Researcher: The target is a phage tail assembly protein from Burkholderiales.

Its sequence: MAKLTLKHPLVVGKTTIAHLTFREYTTAEDYLAFDKRGGVAQRIALIASMTGTDEELVKRLRGPDYRRAEKMADGLMAADEDEAGDGAGDESDTSPEDPQAAEAQKK

The starting antibody Fv: VH: QVQLVQSGAEVKKPGASVKVSCKASGYTSTEPYLNWVRQAPGQGLEWMGDINLEKGKIQYDKKFQGRVTMTRDTSISTAYMELSRLRSDDTAVYYCARDGRSGNRVYGILVWGQGTTVTVSS VL: DIQMTQSPSFLSASVGDRVTITCRASQGISSFLAWYQQKPEKAPKRLIYAASTLQSGVPSRFSGSGSGTEFTLTISSLQPEDFATYYCQQEYSSLYTFGQGTKLEIK

Backbone model:
């Protein structure tokens, strides 16, 4: 899905956002959200990057709209995993499950 | 690069009107809002209002409502601010200024004209 | 109406000093605040937007912080060219307002 219509449009100052438009594809730039960030902060960065929306505005999404945006971002990431695995099943591409990388992010 | 070029200095008597022009040059902008801001000698910045250059929607600060009229002529990329029933305390530099934008957000004023000095004296 | 109050109104400091200017909003404005520098007989110039984001081309000795109702502009090591008047401006409302200004003079 490329467009998410917000149940609670973002209206701040002269800015009104009634929907978020996700790209139909991801780029390596979207994956920068995983650098030195985890949890909700990471997801906010992903949504912001995938939609071209300022992170400060993404932070103001009402809870239900945030959850739907998170699902769309997760869906795009899941599609990348499926397509990356269609070739030869190269397990070396699964870096987020590396225990050492996960422990480094916690520390 | 975007520039805002304003009309020249004006000297007016109390009770008159003044109309300041602001012409955009250097590119076609998609940023829709033009602000008018004034500054009396030795004083701070005072926002007067704005106009949406695409849709024509206007907002005035209530201090100026009833005396200010903001218009635009898109065919020549020019906006106007007219202030009527001038008083001596309307003596100021009048700036036009365009909002900046990044992604979906308008980030307030970024580009300023050079200013137009309006002197109101008897 | 959102009122913006700056402090101090006037500040005298030496080259190399760390200078802090504060801005207080009459209501919460999240991070929707900009800082401007105005030199004599010149139009204002934006230094910072979104409370803490440095405008392109602005020296890194300038920084902004704060959220909600209290904001600061800091010059980490004052330079002679920093003699100017500084204004904060809220963008949380579509009806913009400026602080009254802080005139910074070099001793």
């Amino acid at each position: 899905m490329a467009k998410l219509t917000l149940k609670h449009p973002l209206v701040v100052g002269k800015t009104t956002i009634a929907h978020l438009t996700f790209r139909e594809y991801t780029t390596a730039e979207d994956y920068l959200a995983f650098d030195k960030r985890g949890g909700v902060a990471q997801r906010i960065a992903l949504i912001a990057s995938m939609t071209g929306t300022d992170e400060e505005l993404v932070k103001r999404l009402r809870g239900p709209d945030y959850r739907r945006a998170e699902k769309m971002a997760d869906g795009l990431m899941a599609a990348d995993e499926d397509e990356a695995g269609d070739g030869a099943g190269d397990e070396s591409d699964t870096s987020p499950e590396d225990p050492q990388a996960a422990e480094a992010q916690k520390k | 690069q975007v520039q805002l070029v304003q009309s020249g200095a004006e000297v007016k008597k109390p009770g008159a009107s003044v109309k300041v022009s602001c012409k955009a040059s250097g590119y076609t902008s998609t940023e829709p809002y033009l602000n008018w801001v004034r500054q009396a000698p030795g004083q701070g910045l005072e926002w007067m209002g704005d106009i949406n250059l695409e849709k024509g929607k206007i907002q005035y600060d209530k201090k100026f409502q009833g005396r200010v009229t903001m218009t635009r002529d898109t065919s020549i990329s020019t906006a106007y601010m007219e202030l009527s029933r001038l008083r001596s305390d309307d003596t100021a530099v009048y700036y036009c200024a365009r909002d900046g934008r990044s992604g979906n957000r308008v980030y307030g004023i970024l580009v300023w004209g050079q200013g137009t000095t309006v002197t109101v004296s008897s | 109406d959102i009122q913006m109050t700056q402090s101090p109104s006037f500040l005298s400091a030496s080259v190399g000093d760390r200078v802090t200017i504060t801005c207080r909003a009459s209501q919460g404005i999240s991070s929707f605040l900009a800082w401007y520098q105005q030199k004599p007989e010149k139009a204002p110039k934006r230094l910072i937007y979104a409370a803490s984001t440095l405008q392109s081309g602005v020296p890194s000795r300038f920084s902004g912080s704060g959220s909600g109702t209290e904001f600061t502009l800091t010059i980490s090591s004052l330079q002679p060219e920093d003699f100017a008047t500084y204004y904060c401006q809220q963008e949380y409302s579509s009806l913009y307002t400026f602080g009254q200004g802080t005139k910074l003079e070099i001793k």

Modeller: Every structure and outcome here is a computational prediction, judged at the interface rather than measured.

Researcher: The first round makes the swaps H:Y33I and H:R105Y, numbering each chain sequentially, with H: for heavy, L: for light and no prefix for the target. What happens?

Modeller: H:Tyr33 starts against Lys14, while H:Arg105 touches Leu57 and forms a salt bridge with Asp54. Predicted affinity rises, making this the baseline. H:Ile33 still touches Lys14. H:Tyr105 lies across Thr15, Ile17 and Leu57 and hydrogen-bonds to the backbone of Asp54, a residue L:Phe32 now also touches. A ring probably suits this largely nonpolar patch, though neither swap is tested alone.

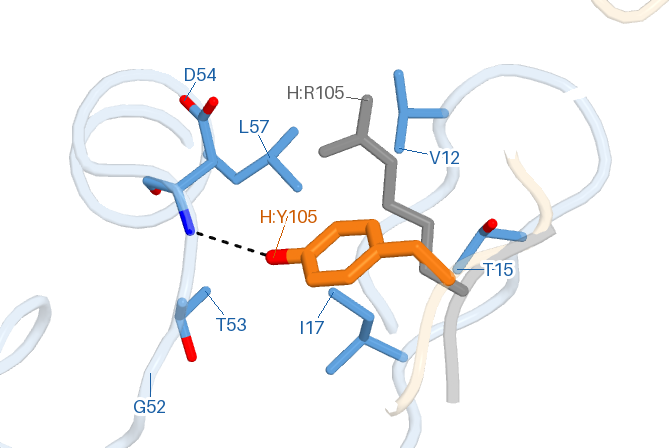
H:R105Y near Thr15, Ile17, Asp54 and Leu57, with the old binder overlaid on the new pose, the old side chain gray, the new one orange and target residues blue. Throughout, dashed lines are the polar contacts of just the one model drawn; the text goes by what most predictions agree on, which may be fewer bonds.

Researcher: What about H:I33Y, H:N52D and H:N104D?

Modeller: H:Ile33 rests on Lys14, H:Asn52 has no lasting contact, and H:Asn104 now only grazes Thr15. The calculation favors the set, and it carries forward. The restored H:Tyr33 meets Lys14, H:Asp52 stays unengaged, H:Asp104 brushes Thr15 and Thr16, and L:Ser94 settles against Gly13. These small shifts don't clearly explain the gain.

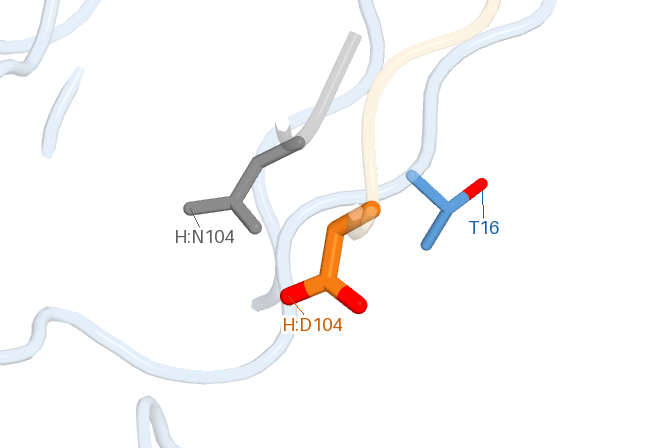
H:N104D beside target Thr16.

Researcher: Next come H:R101Y, H:G103E and L:E91D.

Modeller: Neither H:Arg101 nor H:Gly103 touches the target consistently, and L:Glu91 just brushes Gly13. The modelled interaction gets stronger, so all three join the baseline. Their own contacts are unchanged, but H:Asp104 gains a hydrogen bond to His19, L:Ser30 meets Asp54, and a backbone hydrogen bond links L:Ser31 with Asp54. The benefit may be indirect, through how the loops sit.

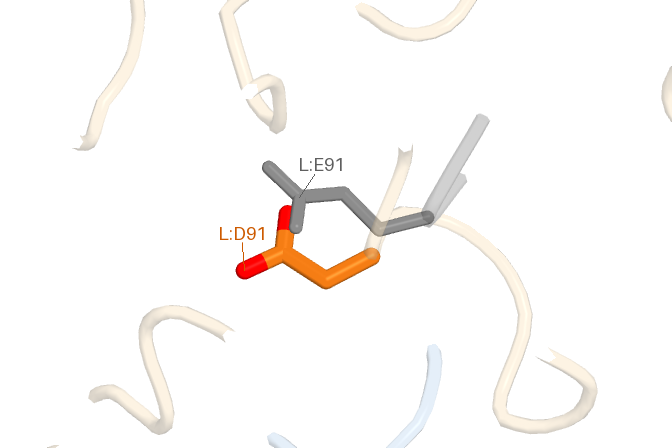
L:E91D, with no target residue near enough to draw.

Researcher: And L:S30I on its own?

Modeller: L:Ser30, in CDR-L1, sits against Asp54. The swap is expected to enhance affinity and is kept. L:Ile30 reaches Glu56 and Leu57 on the target's helix as well as Asp54, although the L:Ser31 backbone hydrogen bond goes. The larger, branched hydrocarbon probably buries enough surface to outweigh that loss.

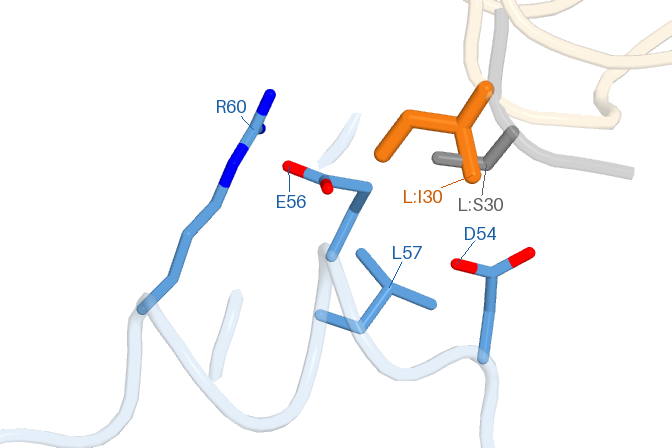
L:S30I with target Asp54, Glu56, Leu57 and Arg60.

Researcher: How do H:D50G, H:D104Y and L:I30W fare?

Modeller: H:Asp50 forms a salt bridge with Lys14. H:Asp104 touches Ile17 and hydrogen-bonds to His19 and the backbone of Ala18 and His19. L:Ile30 covers Asp54, Glu56 and Leu57. Predicted affinity falls sharply, and the baseline stays. No reliable pose emerges, so contacts can't explain it; removing a charge partner while adding bulky rings is a plausible cause.

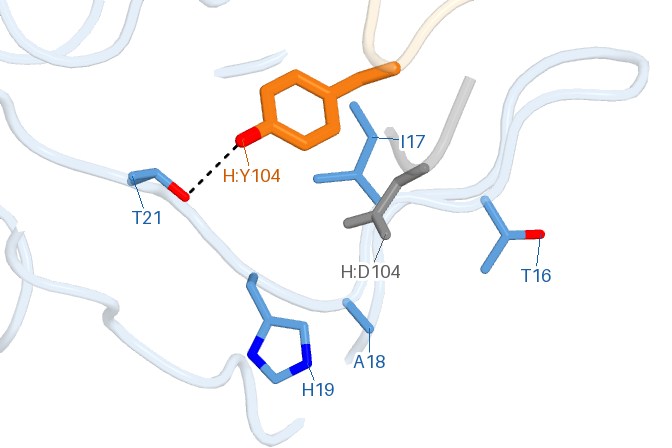
H:D104Y with target Thr16, Ile17, Ala18 and His19.

Researcher: What does L:S94H do?

Modeller: L:Ser94, in CDR-L3, lies against Gly13. Predicted affinity is essentially unchanged, so serine remains. Histidine touches Lys14 instead, apparently an even trade.

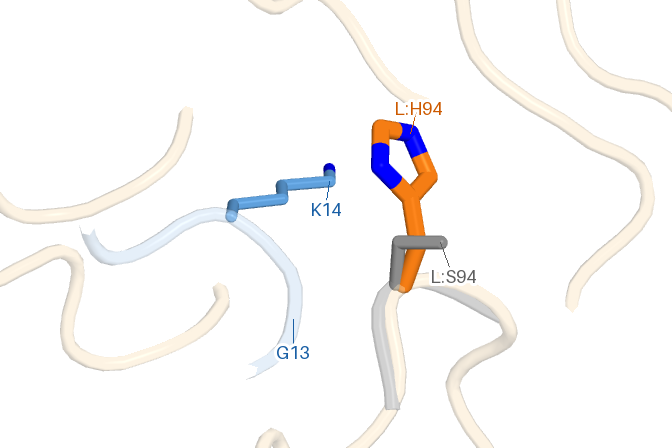
L:S94H beside target Gly13 and Lys14.

Researcher: Take H:D99N, H:D104N and L:I30S together.

Modeller: H:Asp99 makes another salt bridge to Lys14, H:Asp104 holds the stretch from Ile17 to His19, and L:Ile30 covers Asp54, Glu56 and Leu57. The calculation strongly disfavors this set, which is dropped. H:Asn99 offers Lys14 only a hydrogen bond, and L:Tyr96 loses its own bond to that lysine. H:Asn104 merely grazes Thr15 and Thr16, while L:Ser30 hydrogen-bonds to Asp54. Lost charge pairing and lost packing may both contribute.

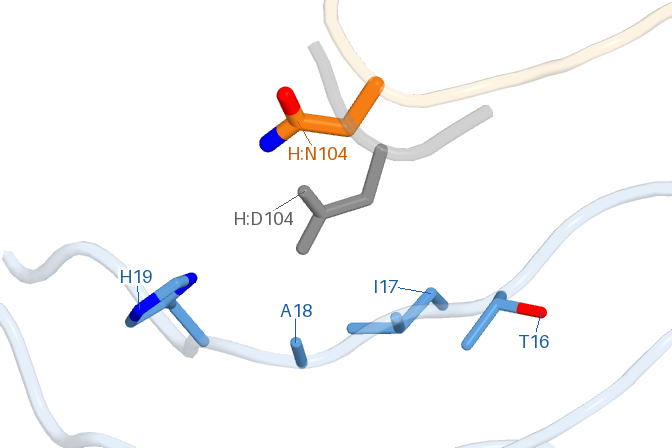
H:D104N with target Thr16, Ile17, Ala18 and His19.

Researcher: What follows from H:Y33F, H:V106T and L:Y96W?

Modeller: All three original residues flank Lys14, with L:Tyr96 hydrogen-bonding to it. H:Val106 also touches Thr15 and shares a backbone hydrogen bond with it. The modelled interaction gets much weaker, so nothing is kept. Both new rings still touch Lys14, and H:Asp50 and L:Ser94 add contacts there, but H:Thr106 disengages. The H:Asp99 salt bridge goes, and H:Asp104 releases Ile17 and Ala18. Even conservative swaps, combined, seem to disturb the fit around the lysine.

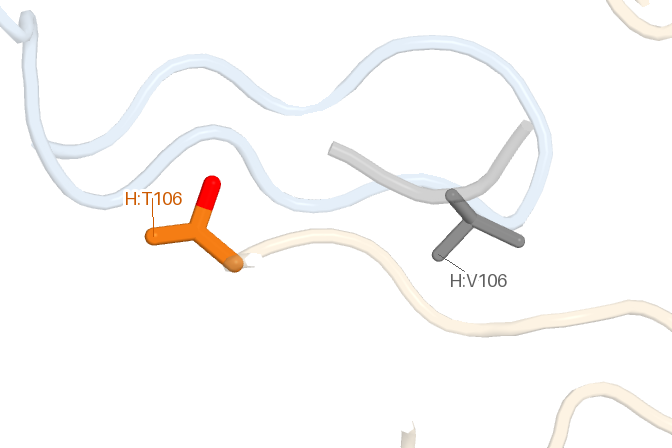
H:V106T, with the old binder overlaid on the new pose and no target residue near enough to draw.

Researcher: Now H:D99A, H:D104N and L:S94D?

Modeller: H:Asp99 pairs with Lys14, H:Asp104 engages Ile17 through His19, and L:Ser94 touches Gly13. These swaps are expected to hurt considerably, and the baseline holds. H:Ala99 makes no stable contact, H:Asn104 only leans on His19, and L:Asp94 stays at Gly13. Lys14 gains packing from H:Asp50 but loses H:Val106 and the L:Tyr96 hydrogen bond. A new carboxylate nearby apparently can't replace those removed.

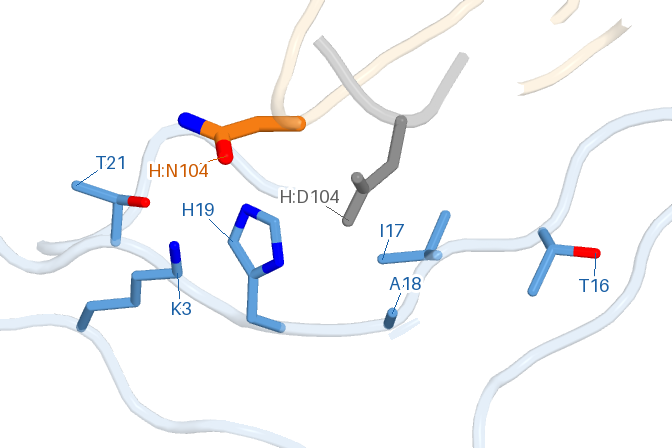
H:D104N among target residues including Ile17, Ala18, His19 and Thr21.

Researcher: How about H:D50W, H:Y105M and L:Y92F?

Modeller: H:Asp50 pairs with Lys14, and H:Tyr105 spans Thr15, Ile17 and Leu57. L:Tyr92 touches Val12, hydrogen-bonds to Arg60 and bonds backbone to backbone with Gly13. Predicted affinity falls steeply, and the swaps are discarded. H:Trp50 touches Lys14 without balancing its charge, H:Met105 misses Leu57, and L:Phe92 trades the Arg60 hydrogen bond for packing. H:Asp104 also loses Ile17 and its bonds to the target backbone. Any of these could contribute.

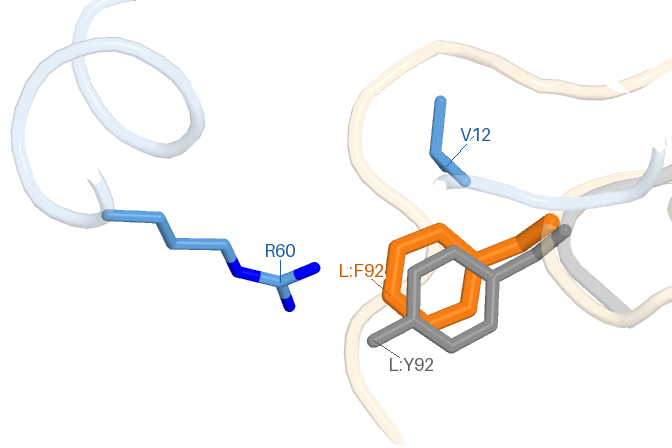
L:Y92F with target Val12 and Arg60.

Researcher: And H:Y105M paired with H:Y33D?

Modeller: H:Tyr105 covers Thr15, Ile17 and Leu57, and H:Tyr33 lies along Lys14. The pair is expected to reduce affinity greatly and isn't retained. H:Asp33 adds a salt bridge to Lys14, but methionine again misses Leu57, and H:Asp104 slips as before. Since the lysine already has acidic partners, another may not repay the loss of the rings.

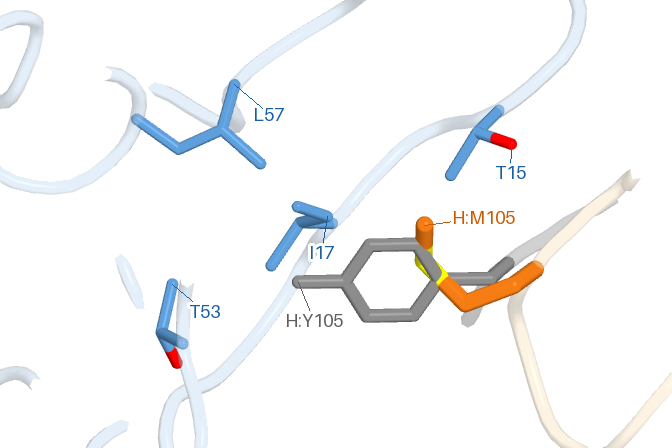
H:Y105M with target Thr15, Ile17, Thr53 and Leu57.

Researcher: This round has H:N35E, H:Y105T and L:S93H.

Modeller: H:Asn35 hydrogen-bonds to Lys14, H:Tyr105 spans Thr15, Ile17 and Leu57, and L:Ser93 grazes Gly13. The combination is heavily disfavored by the calculation, leaving the baseline intact. H:Glu35 forms a salt bridge with Lys14, which L:Ser94 now touches, and L:His93 still grazes Gly13. But H:Thr105 reaches only Thr15, and H:Asp104 loses Ile17 and the target backbone. Again, extra charge pairing seems not to offset losses in CDR-H3.

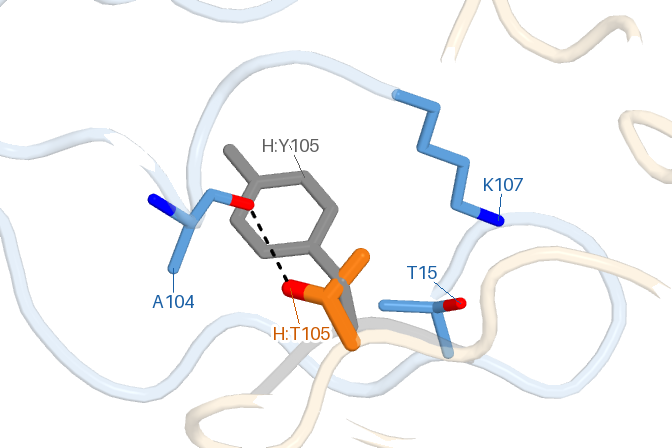
H:Y105T with target Thr15, Ala104 and Lys107, the old binder overlaid on the new pose.

Researcher: What of H:Y105W, L:I30D and L:S31Y?

Modeller: H:Tyr105 rests on Thr15, Ile17 and Leu57, L:Ile30 covers Asp54, Glu56 and Leu57, and L:Ser31 hydrogen-bonds to Asp54. The modelled interaction gets far weaker, so none carries forward. The pose is too uncertain to read. Aspartate might be repelled by Asp54 and Glu56, and the larger rings might crowd the site.

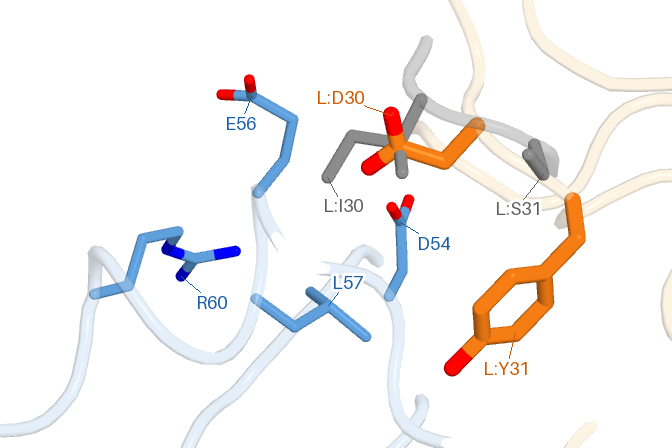
L:I30D and L:S31Y with target Asp54, Glu56, Leu57 and Arg60.

Researcher: Suppose the swaps are H:D104N, H:Y105R and L:I30S.

Modeller: H:Asp104 holds Ile17 through His19, while H:Tyr105 and L:Ile30 share Leu57 and cover the surface around it. Predicted affinity falls a long way, and the baseline stands. H:Asn104 only skims the target, H:Arg105 touches Thr15 without recovering its original salt bridge, and L:Ser30 hydrogen-bonds to Asp54. These reversions probably give up both nonpolar coverage and the hold on His19.

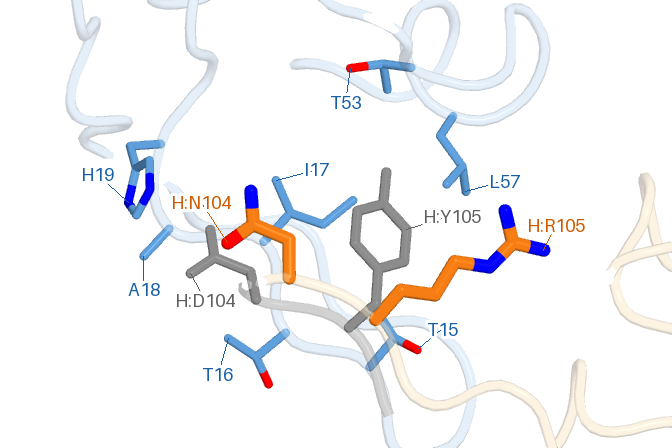
H:D104N and H:Y105R with target Thr15 through His19, Thr53 and Leu57.

Researcher: And L:I30S, L:Y92N and L:Y96W?

Modeller: L:Ile30 covers Asp54, Glu56 and Leu57; L:Tyr92 engages Val12, Gly13 and Arg60; L:Tyr96 touches and hydrogen-bonds to Lys14. This set is expected to hurt badly and is left out. With no dependable pose, I can only suggest that smaller residues sacrifice packing while tryptophan lacks the hydroxyl that suits Lys14.

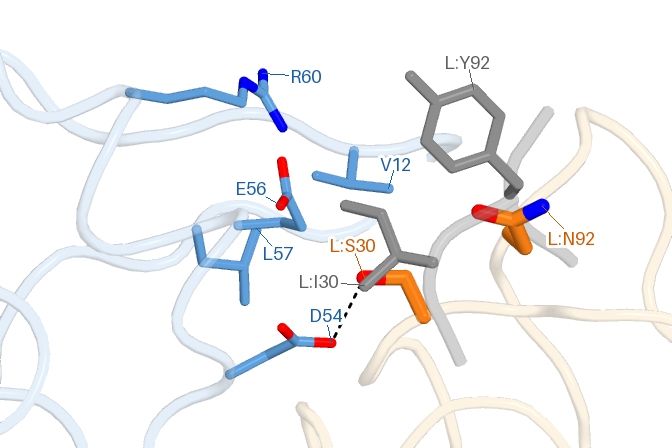
L:I30S and L:Y92N with target Val12, Asp54, Glu56, Leu57 and Arg60.

Researcher: Which design comes out best overall?

Modeller: The baseline from round four, with a confidently modelled interface and predicted affinity far above the start. It carries H:N52D, H:R101Y, H:G103E, H:N104D, H:R105Y, L:S30I and L:E91D.

Its sequence: VH: QVQLVQSGAEVKKPGASVKVSCKASGYTSTEPYLNWVRQAPGQGLEWMGDIDLEKGKIQYDKKFQGRVTMTRDTSISTAYMELSRLRSDDTAVYYCARDGYSEDYVYGILVWGQGTTVTVSS VL: DIQMTQSPSFLSASVGDRVTITCRASQGIISFLAWYQQKPEKAPKRLIYAASTLQSGVPSRFSGSGSGTEFTLTISSLQPEDFATYYCQQDYSSLYTFGQGTKLEIK

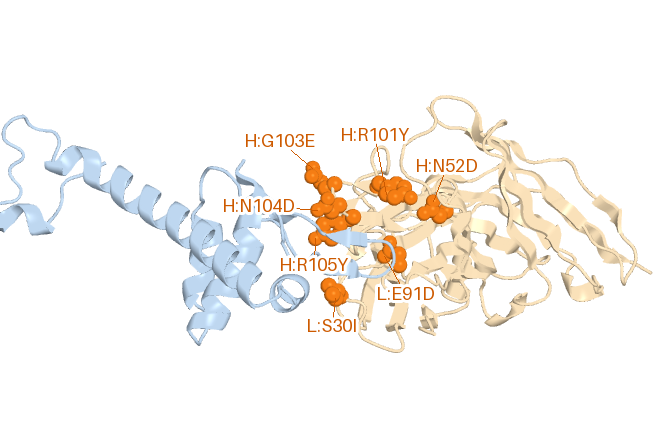
The whole final complex, with the target pale blue, the binder pale orange and side chains that differ from the start as orange spheres.

Researcher: So what does this target want from a binder?

Modeller: The predictions favor enclosing Lys14 with carboxylates from H:Asp50 and H:Asp99, hydrogen bonds from H:Asn35 and L:Tyr96, and packing from H:Tyr33 and H:Val106. Around Leu57 they favor well-fitted nonpolar surface: the H:Tyr105 ring, which also covers Thr15 and Ile17, and branched L:Ile30, the only gain traced to a single swap. H:Asp104 adds hydrogen bonds at Ala18 and His19, while L:Tyr92 links Val12, Gly13 and Arg60. L:Ser94 tolerates histidine.

The calculation disfavors combinations that remove those aspartates, replace H:Tyr105 or L:Ile30, or alter H:Val106 and L:Tyr96, though individual blame is uncertain. It also argues against adding salt bridges to Lys14 while giving up the surrounding packing.